# Shaping a Minibinder Against Neutrophil-Activating Protein A

Our target is neutrophil-activating protein A, a four-helix bundle: MKEIKLLMEHIEDELEDAHTYAELAVEYKHDDPELADLFYRLSGEEMNHMNALHKAVVSHIEEYRKQKGEPPAAMMAVYEYLHKRDIERAENVGVVQGMYKR

Our starting design is a 93-residue minibinder: HRRRRRRDRRERRRELLEILDIILEVFARYLDEVEAGEESEEEREEIEDEIDFILFFLSHDFGVDDISPSHFDAAFLRELIDALEELIERYRQ

The two are predicted to dock like this:
């Protein structure tokens, strides 16, 4: 249970960093192309970190189910809401990354 | 795009009300258990962990700061339930 909160906190942090780096890549594209490319690559690395953390969340929920049954309803409701929001945020990072590549 | 954003906000509000109702129901059950003295030490730790996760969520979405989760007694749960009932009522209006 504590692990799910910890992992979700870090997922949110990785998404924020990925978004910030993608925006910086767009901002510096013409003024400092080498720096912009670094920011674009860092954005992709933060997205990879976020994906790894999400897999860990899924694994912890499944392990809980095996040992104790269905997680408490309020925890699952909050998790599902945050996960849906995280998907939307990840899609937005992809939109900004795409702006850079154009 | 303005119509899509308005519809999305309305849908999100409904989802949030459903989540808050679920949370309220769970907190009411925990209050009953704490008042009856029916929880084991392990069950109490799980209740505290779940409430801590929910407070993390409320902190991000509602700007709620500095709620100490270390004292999940009946009085704390009653205050949380009262706050949630008020929040739900505001959202329904």
């Amino acid at each position: 249970m504590k692990e799910i909160k910890l992992l979700m906190e870090h997922i949110e942090d990785e998404l924020e960093d990925a978004h910030t780096y993608a925006e910086l890549a767009v901002e510096y594209k013409h003024d400092d192309p080498e720096l912009a490319d670094l920011f674009y690559r860092l954005s992709g690395e933060e997205m990879n970190h976020m994906n790894a953390l999400h897999k860990a969340v899924v694994s912890h929920i499944e392990e809980y189910r095996k040992q104790k049954g269905e997680p408490p309803a309020a925890m699952m409701a909050v998790y599902e809401y945050l996960h849906k929001r995280d998907i939307e945020r990840a899609e937005n990072v992809g939109v900004v990354q795409g702006m850079y590549k154009r | 795009h303005r119509r899509r954003r308005r519809r999305d906000r309305r849908e999100r509000r409904r989802e949030l009300l459903e989540i808050l109702d679920i949370i309220l129901e769970v907190f009411a059950r925990y209050l009953d258990e704490v008042e009856a003295g029916e929880e084991s030490e392990e069950e109490r730790e799980e209740i505290e962990d779940e409430i801590d996760f929910i407070l993390f969520f409320l902190s991000h979405d509602f700007g709620v700061d500095d709620i100490s989760p270390s004292h999940f007694d009946a009085a704390f749960l009653r205050e949380l339930i009262d706050a949630l009932e008020e929040l739900i009522e505001r959202y329904r209006q």

The site joins two stretches of the target. One runs from Met1 to Glu12; the other runs from Lys68, through a loop at Pro72, and along a helix to Glu88.

The binder's first helix lays Ile19, Ile22, Ile23 and Val26 along the latter stretch. Its second helix brings Phe53, Phe56 and Phe57 to the site, and salt bridges dot the rim.

Every structure and outcome here is a computed prediction, and nothing comes from an assay. In each round, a script makes one or two swaps in the best design so far, which we call the incumbent. All swaps are in the binder.

## The second helix and the charged rim

Round 1 makes Asp49→Glu and Glu50→Lys. This variant is predicted to bind far less tightly than the incumbent. Originally, Asp49 rests on target Met1 and Lys2, while Glu50 lies against target Pro72 and Met75, hydrogen-bonding to the Met75 backbone. The variant cannot be placed reliably on the target. We may suspect the charge reversal, but cannot separate the swaps.

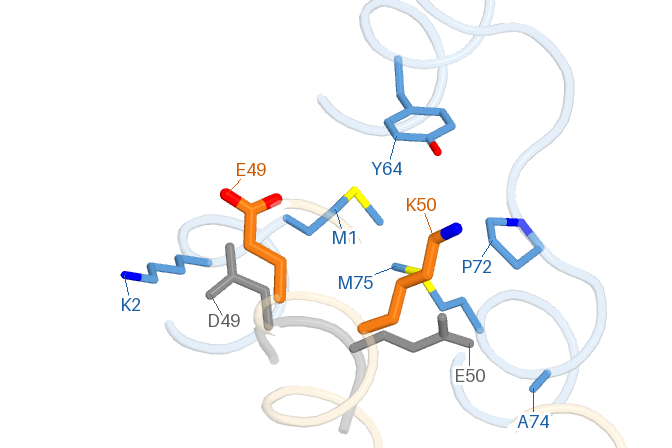
Glu50→Lys and Asp49→Glu, with old side chains gray, new ones orange, and target residues, including Met1, Lys2, Pro72 and Met75, blue. The close-ups each come from a single predicted structure, whose polar contacts are dashed; some don't hold up in repeat predictions, and the text doesn't count them.

Round 2 pairs Glu46→Lys with Phe53→Tyr. The modelled interface is far less stable, and no dependable arrangement emerges. In the incumbent, Glu46 forms a salt bridge with target Lys68, and Phe53 nestles among target Ile4, Met8, Met75, Val78 and their neighbours. Charge repulsion could be responsible, as could burying a hydroxyl in that greasy pocket.

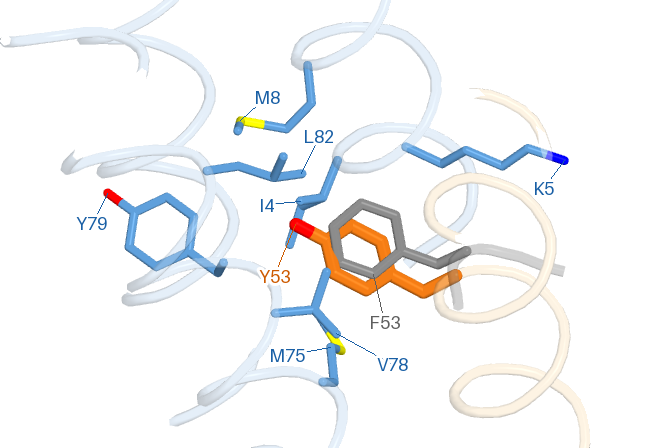
Phe53→Tyr among target Ile4, Met8, Met75, Val78 and Tyr79.

Round 3 tries Arg12→Ile and Tyr30→Leu. Against the target, this form is predicted to perform worse than the incumbent. Arg12 leans on target Tyr81 and pairs with target Glu88, whereas isoleucine only grazes the ring. Position 30 loses its faint touch on target Pro72, and binder Phe53 loses target Met8 and Leu82. A new bridge from binder Arg7 to Glu88 apparently cannot compensate.

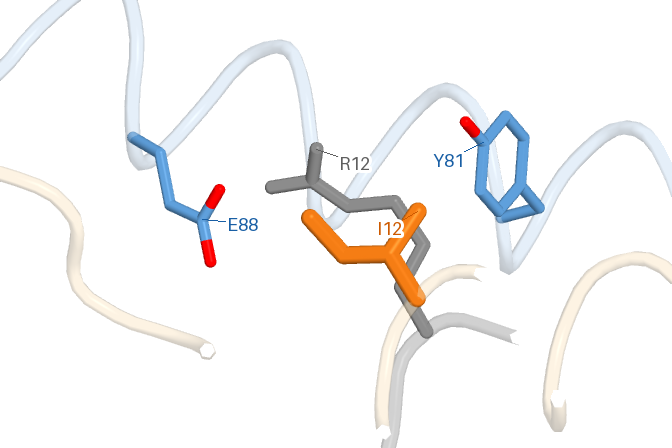
Arg12→Ile beside target Tyr81 and Glu88.

Round 4 brings Asp49→Tyr and Asp61→Glu. By prediction, the variant may well bind more tightly, and it becomes the incumbent. Glu61 keeps the salt bridge to target Arg85 and adds packing and a hydrogen bond with target Tyr81, plausibly because it reaches one carbon further. Tyr49 rests on target Lys2. The pair gains despite lost bridges from binder Arg12 and Glu42, though neither swap can claim the credit alone.

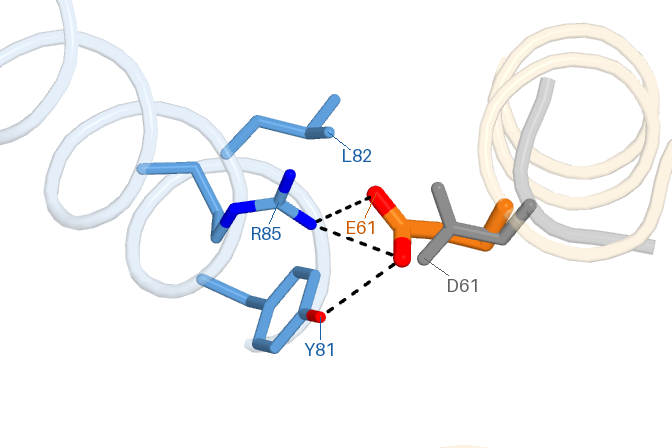
Asp61→Glu beside target Tyr81, Leu82 and Arg85.

Round 5 combines Glu46→Ile and Glu50→Arg. The computed interface is far less stable. Glu46 only brushes target Lys68 in this incumbent, while Glu50 still sits against target Pro72 and Met75. The variant finds no convincing placement. That echoes round 1 and suggests that a long, positive side chain suits position 50 poorly, although both rounds include another swap.

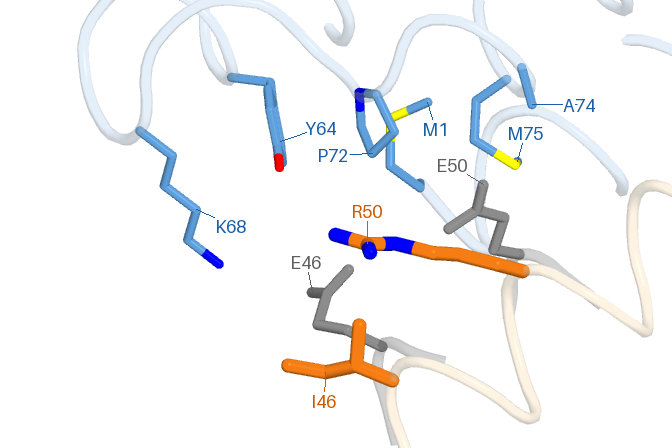
Glu50→Arg and Glu46→Ile near target Lys68, Pro72 and Met75.

Round 6 makes a single swap, Glu61→Trp. This form is expected to perform worse than the incumbent. Tryptophan lies against target Leu82 and Arg85, but gives up the Arg85 salt bridge and the hydrogen bond to target Tyr81. Binder Phe53 also loses target Tyr79 and Leu82, so the bulky ring may disturb the fit beyond its own position.

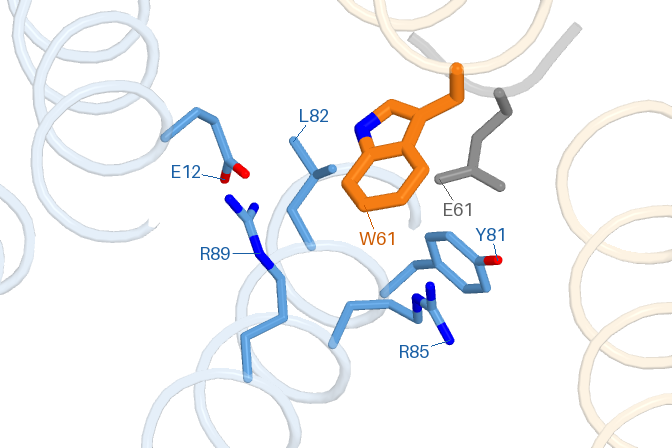
Glu61→Trp with target Tyr81, Leu82 and Arg85.

## The first helix and the target's alanines

Round 7 tries Ile19→Met and Asp52→Ser. The variant is predicted to bind far less tightly. Methionine keeps contact with target Tyr81 and extends to Ala77 and Val78, while serine gives up the salt bridge that Asp52 makes with target Lys5. Broader contact evidently does not guarantee a better design, and we cannot tell which swap does the damage.

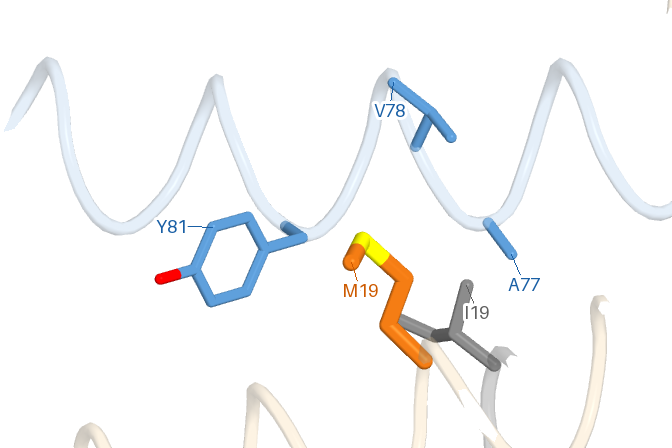
Ile19→Met beside target Ala77, Val78 and Tyr81.

Round 8 tests Ile22→Thr. The modelled interface is plausibly as stable as before, so the incumbent stays. Isoleucine touches target Ala74, and threonine touches both Ala73 and Ala74. These small alanines offer a shallow surface, which may explain why a smaller, more polar branched residue serves about equally well.

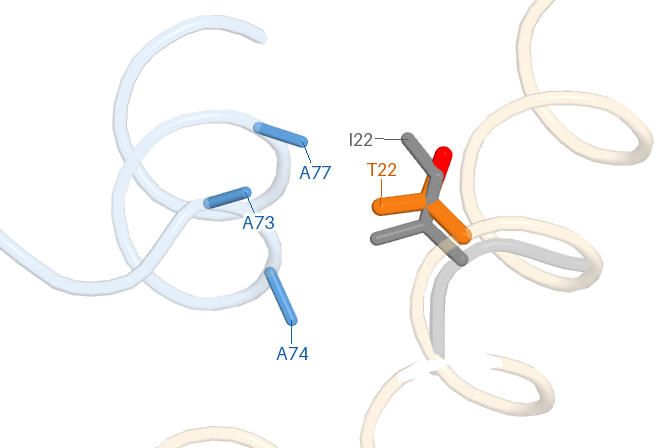
Ile22→Thr over target Ala73, Ala74 and Ala77.

## The hydrophobic centre and its borders

Round 9 makes His60→Leu. This form is predicted to perform better than the incumbent, and we carry it forward. Histidine hydrogen-bonds to target Glu12. Leucine gives up that bond but stays against Glu12 and also reaches target Leu82. Here the gain belongs to one swap, and a reasonable inference is that leucine fits the edge of the hydrophobic patch more comfortably.

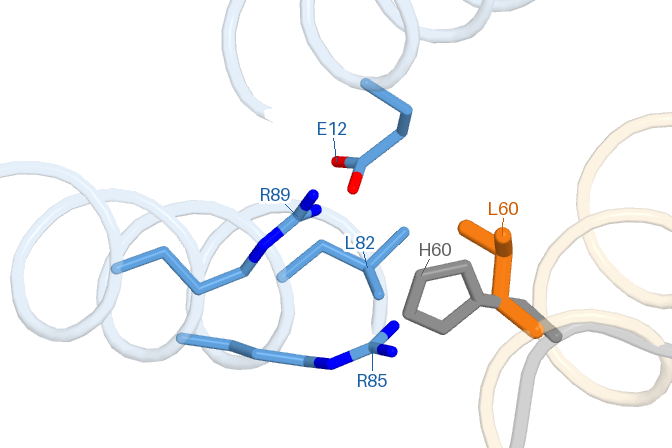
His60→Leu with target Glu12, Leu82, Arg85 and Arg89.

Round 10 pairs Glu50→Phe with Glu61→Trp. The variant is expected to bind far less tightly than the incumbent. Phe50 keeps target Met75 but trades Pro72 for Ala74. Trp61 touches target Tyr81 without glutamate's hydrogen bond or salt bridge. Tryptophan is already unfavourable by itself in round 6, so we cannot lay the whole loss on phenylalanine.

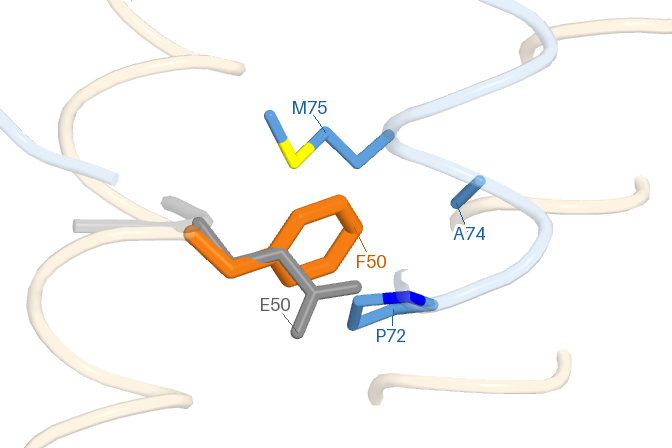
Glu50→Phe beside target Pro72, Ala74 and Met75.

Round 11 tests Phe53→Val. The modelled interface is plausibly less stable. Phenylalanine spans both stretches of the target, meeting Ile4, Lys5 and Met8 on one side and Met75, Val78 and Tyr79 on the other. Valine merely skims part of that pocket. Both residues are hydrophobic, so the likely issue is size and reach.

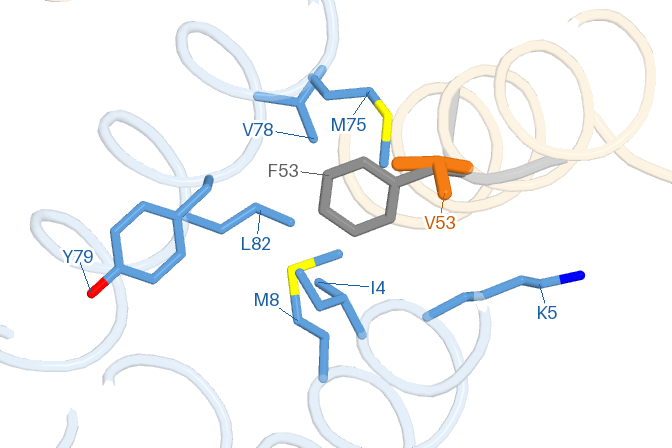
Phe53→Val among target Ile4, Lys5, Met8, Met75, Val78 and Tyr79.

Round 12 brings Ile23→Met and Leu60→Phe. In the prediction, this form performs worse than the incumbent. Position 23 loses its light touch on target Val78, while Phe60 meets the same target residues as leucine, Glu12 and Leu82. Farther off, binder Glu42 and Glu46 lose their bridges to target Lys68. The swaps gain no new partners of their own and may shift how the binder sits.

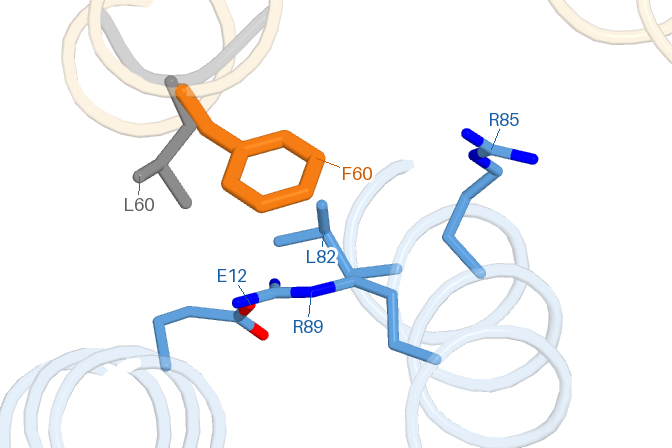
Leu60→Phe with target Glu12, Leu82, Arg85 and Arg89.

## Around target Ala74 and Lys5

Round 13 combines Val26→Ile and Glu42→Ala. By prediction, the variant may well bind less tightly. Isoleucine rests on target Ala74 just as valine does, while alanine cannot keep the salt bridge to target Lys68. The cost could come from the missing charge, from extra bulk at position 26, or from both.

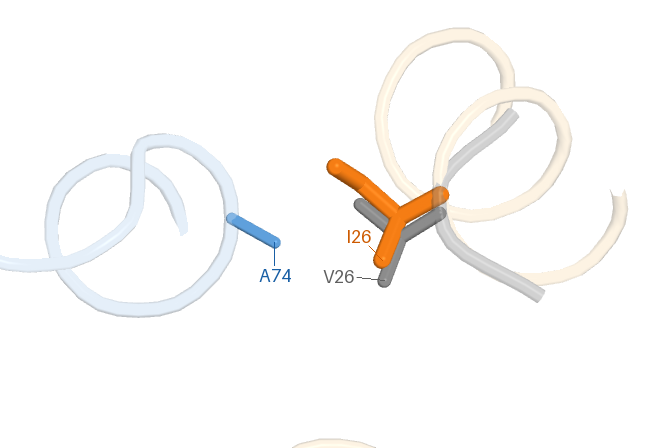
Val26→Ile beside target Ala74.

Round 14 makes Val26→Ala and Asp52→Glu. The computed interface is plausibly more stable, and both swaps enter the incumbent. Locally, the contacts do not explain this: Ala26 scarcely reaches target Ala74, and Glu52 loses the bridge to target Lys5. Elsewhere, binder Ile22, Ile23 and Phe53 gain packing on target Ala73, Val78 and Leu82, respectively. Perhaps the helices settle more snugly. This also cautions us against blaming round 7 on the lost Lys5 bridge alone.

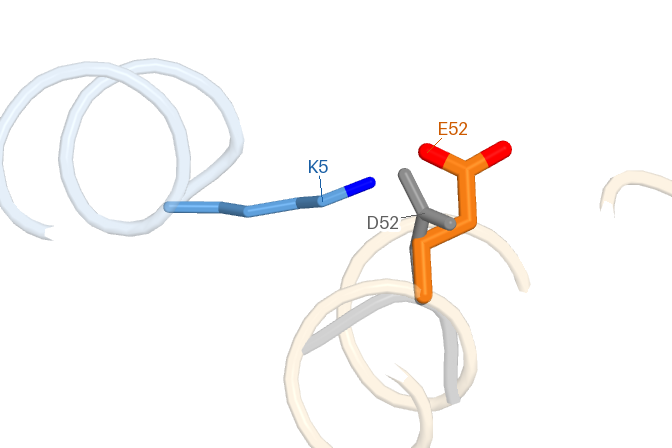
Asp52→Glu beside target Lys5.

## From target Tyr81 across to the amino terminus

Round 15 tries Ile19→Val and Arg29→Gln. This form is predicted to perform on a par with the incumbent, which stays. Valine adds target Ala77 and Val78 to the existing Tyr81 contact, but binder Phe53 and Phe56 both lose target Leu82, so gains and losses may cancel. Neither residue at position 29 engages the target consistently.

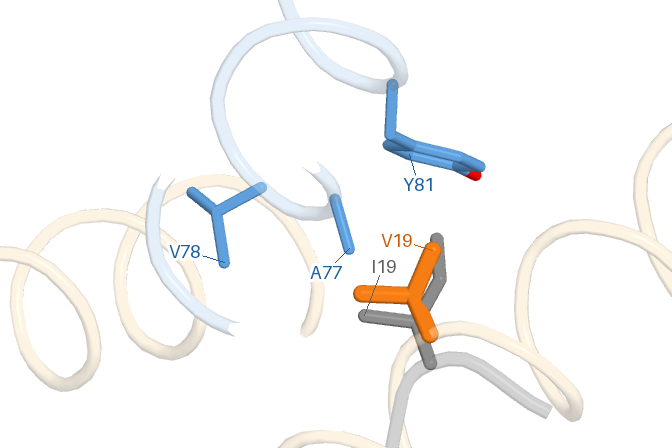
Ile19→Val beside target Ala77, Val78 and Tyr81.

Round 16 pairs Glu46→Gln with Tyr49→Ala. As modelled, the variant may well bind as tightly as the incumbent, and it is not adopted. Glutamine loses the bridge to target Lys68, while alanine still touches target Lys2. Unless the swaps offset each other, neither that charge nor the tyrosine ring seems essential.

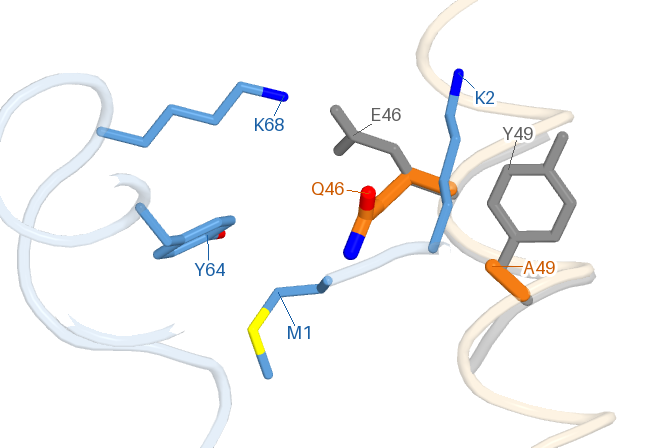
Glu46→Gln and Tyr49→Ala with target Met1, Lys2, Tyr64 and Lys68.

Round 17 brings Glu50→Leu and Glu61→Ser. The predicted interface is about as stable as before, so the incumbent holds. Leucine keeps target Met75 and exchanges Pro72 for Ala74, a nonpolar setting that should suit it. Serine gives up the polar bonds to target Tyr81 and Arg85. One swap may compensate for the other, or both may be nearly neutral.

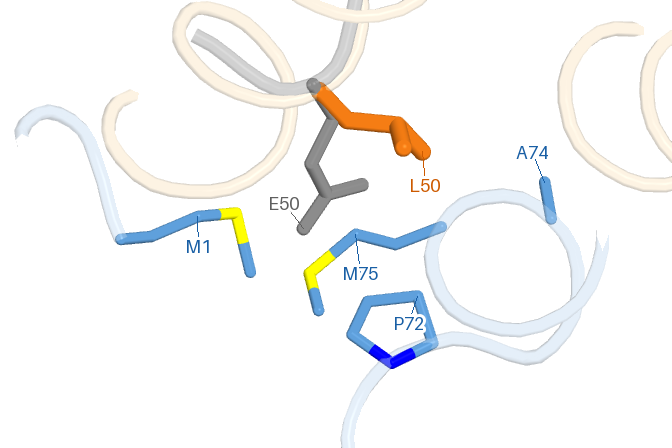
Glu50→Leu near target Met1, Pro72, Ala74 and Met75.

Round 18 combines Tyr49→Met and Phe57→Arg. This form is predicted to perform far worse than the incumbent, with no trustworthy bound structure. In the incumbent, Tyr49 touches target Lys2, and Phe57 covers target Val78, Tyr81 and Leu82. Since position 49 appears to tolerate alanine, a charge on that hydrophobic surface is the likelier cause, though it is not tested alone.

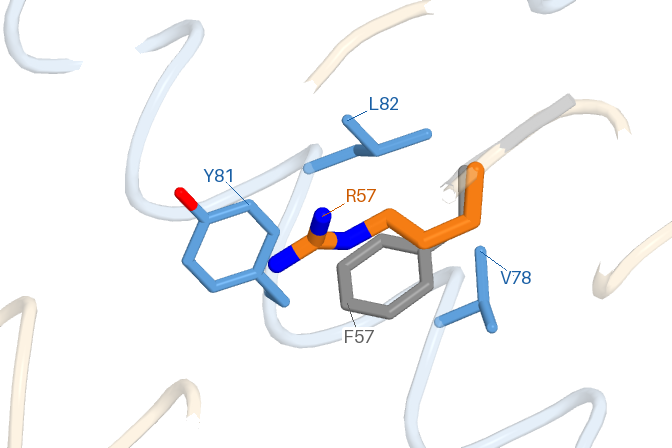
Phe57→Arg against target Val78, Tyr81 and Leu82.

## The whole interface

The best design overall is the incumbent from round 14: HRRRRRRDRRERRRELLEILDIILEAFARYLDEVEAGEESEEEREEIEYEIEFILFFLSLEFGVDDISPSHFDAAFLRELIDALEELIERYRQ

It carries Val26→Ala, Asp49→Tyr, Asp52→Glu, His60→Leu and Asp61→Glu. It is predicted to perform far better than the starting design, and its interface is modelled with confidence.

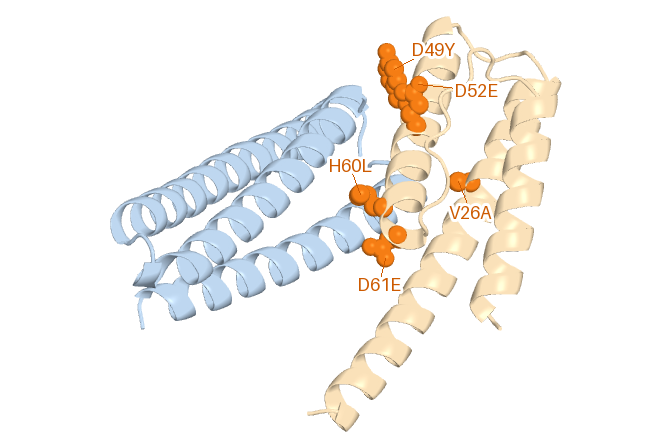
The final complex, with the target pale blue, the binder pale orange, and side chains that differ from the start as orange spheres.

So what does this target want? The predictions favour a hydrophobic centre, with binder Phe53 filling the pocket between the target's helices and Phe57 covering target Val78, Tyr81 and Leu82. Binder Phe56 packs alongside them, though it is never varied. At binder position 60, they favour leucine over histidine, the one gain traced to a single swap.

Around that centre, they favour glutamate at binder position 61, reaching target Tyr81 and Arg85, although serine is tolerated alongside Leu50. On the first helix, modest side chains fare well: isoleucine or valine at 19, isoleucine or threonine at 22, isoleucine at 23, and alanine at 26, which arrives together with Glu52. Binder positions 46 and 49 appear to accept glutamine and alanine.

The predictions argue against valine at binder position 53 and tryptophan at 61. With less certainty, because those swaps come in pairs, they also discourage positive charge at 50 or 57, tyrosine at 53, phenylalanine at 50 or 60, and methionine at 19 or 23.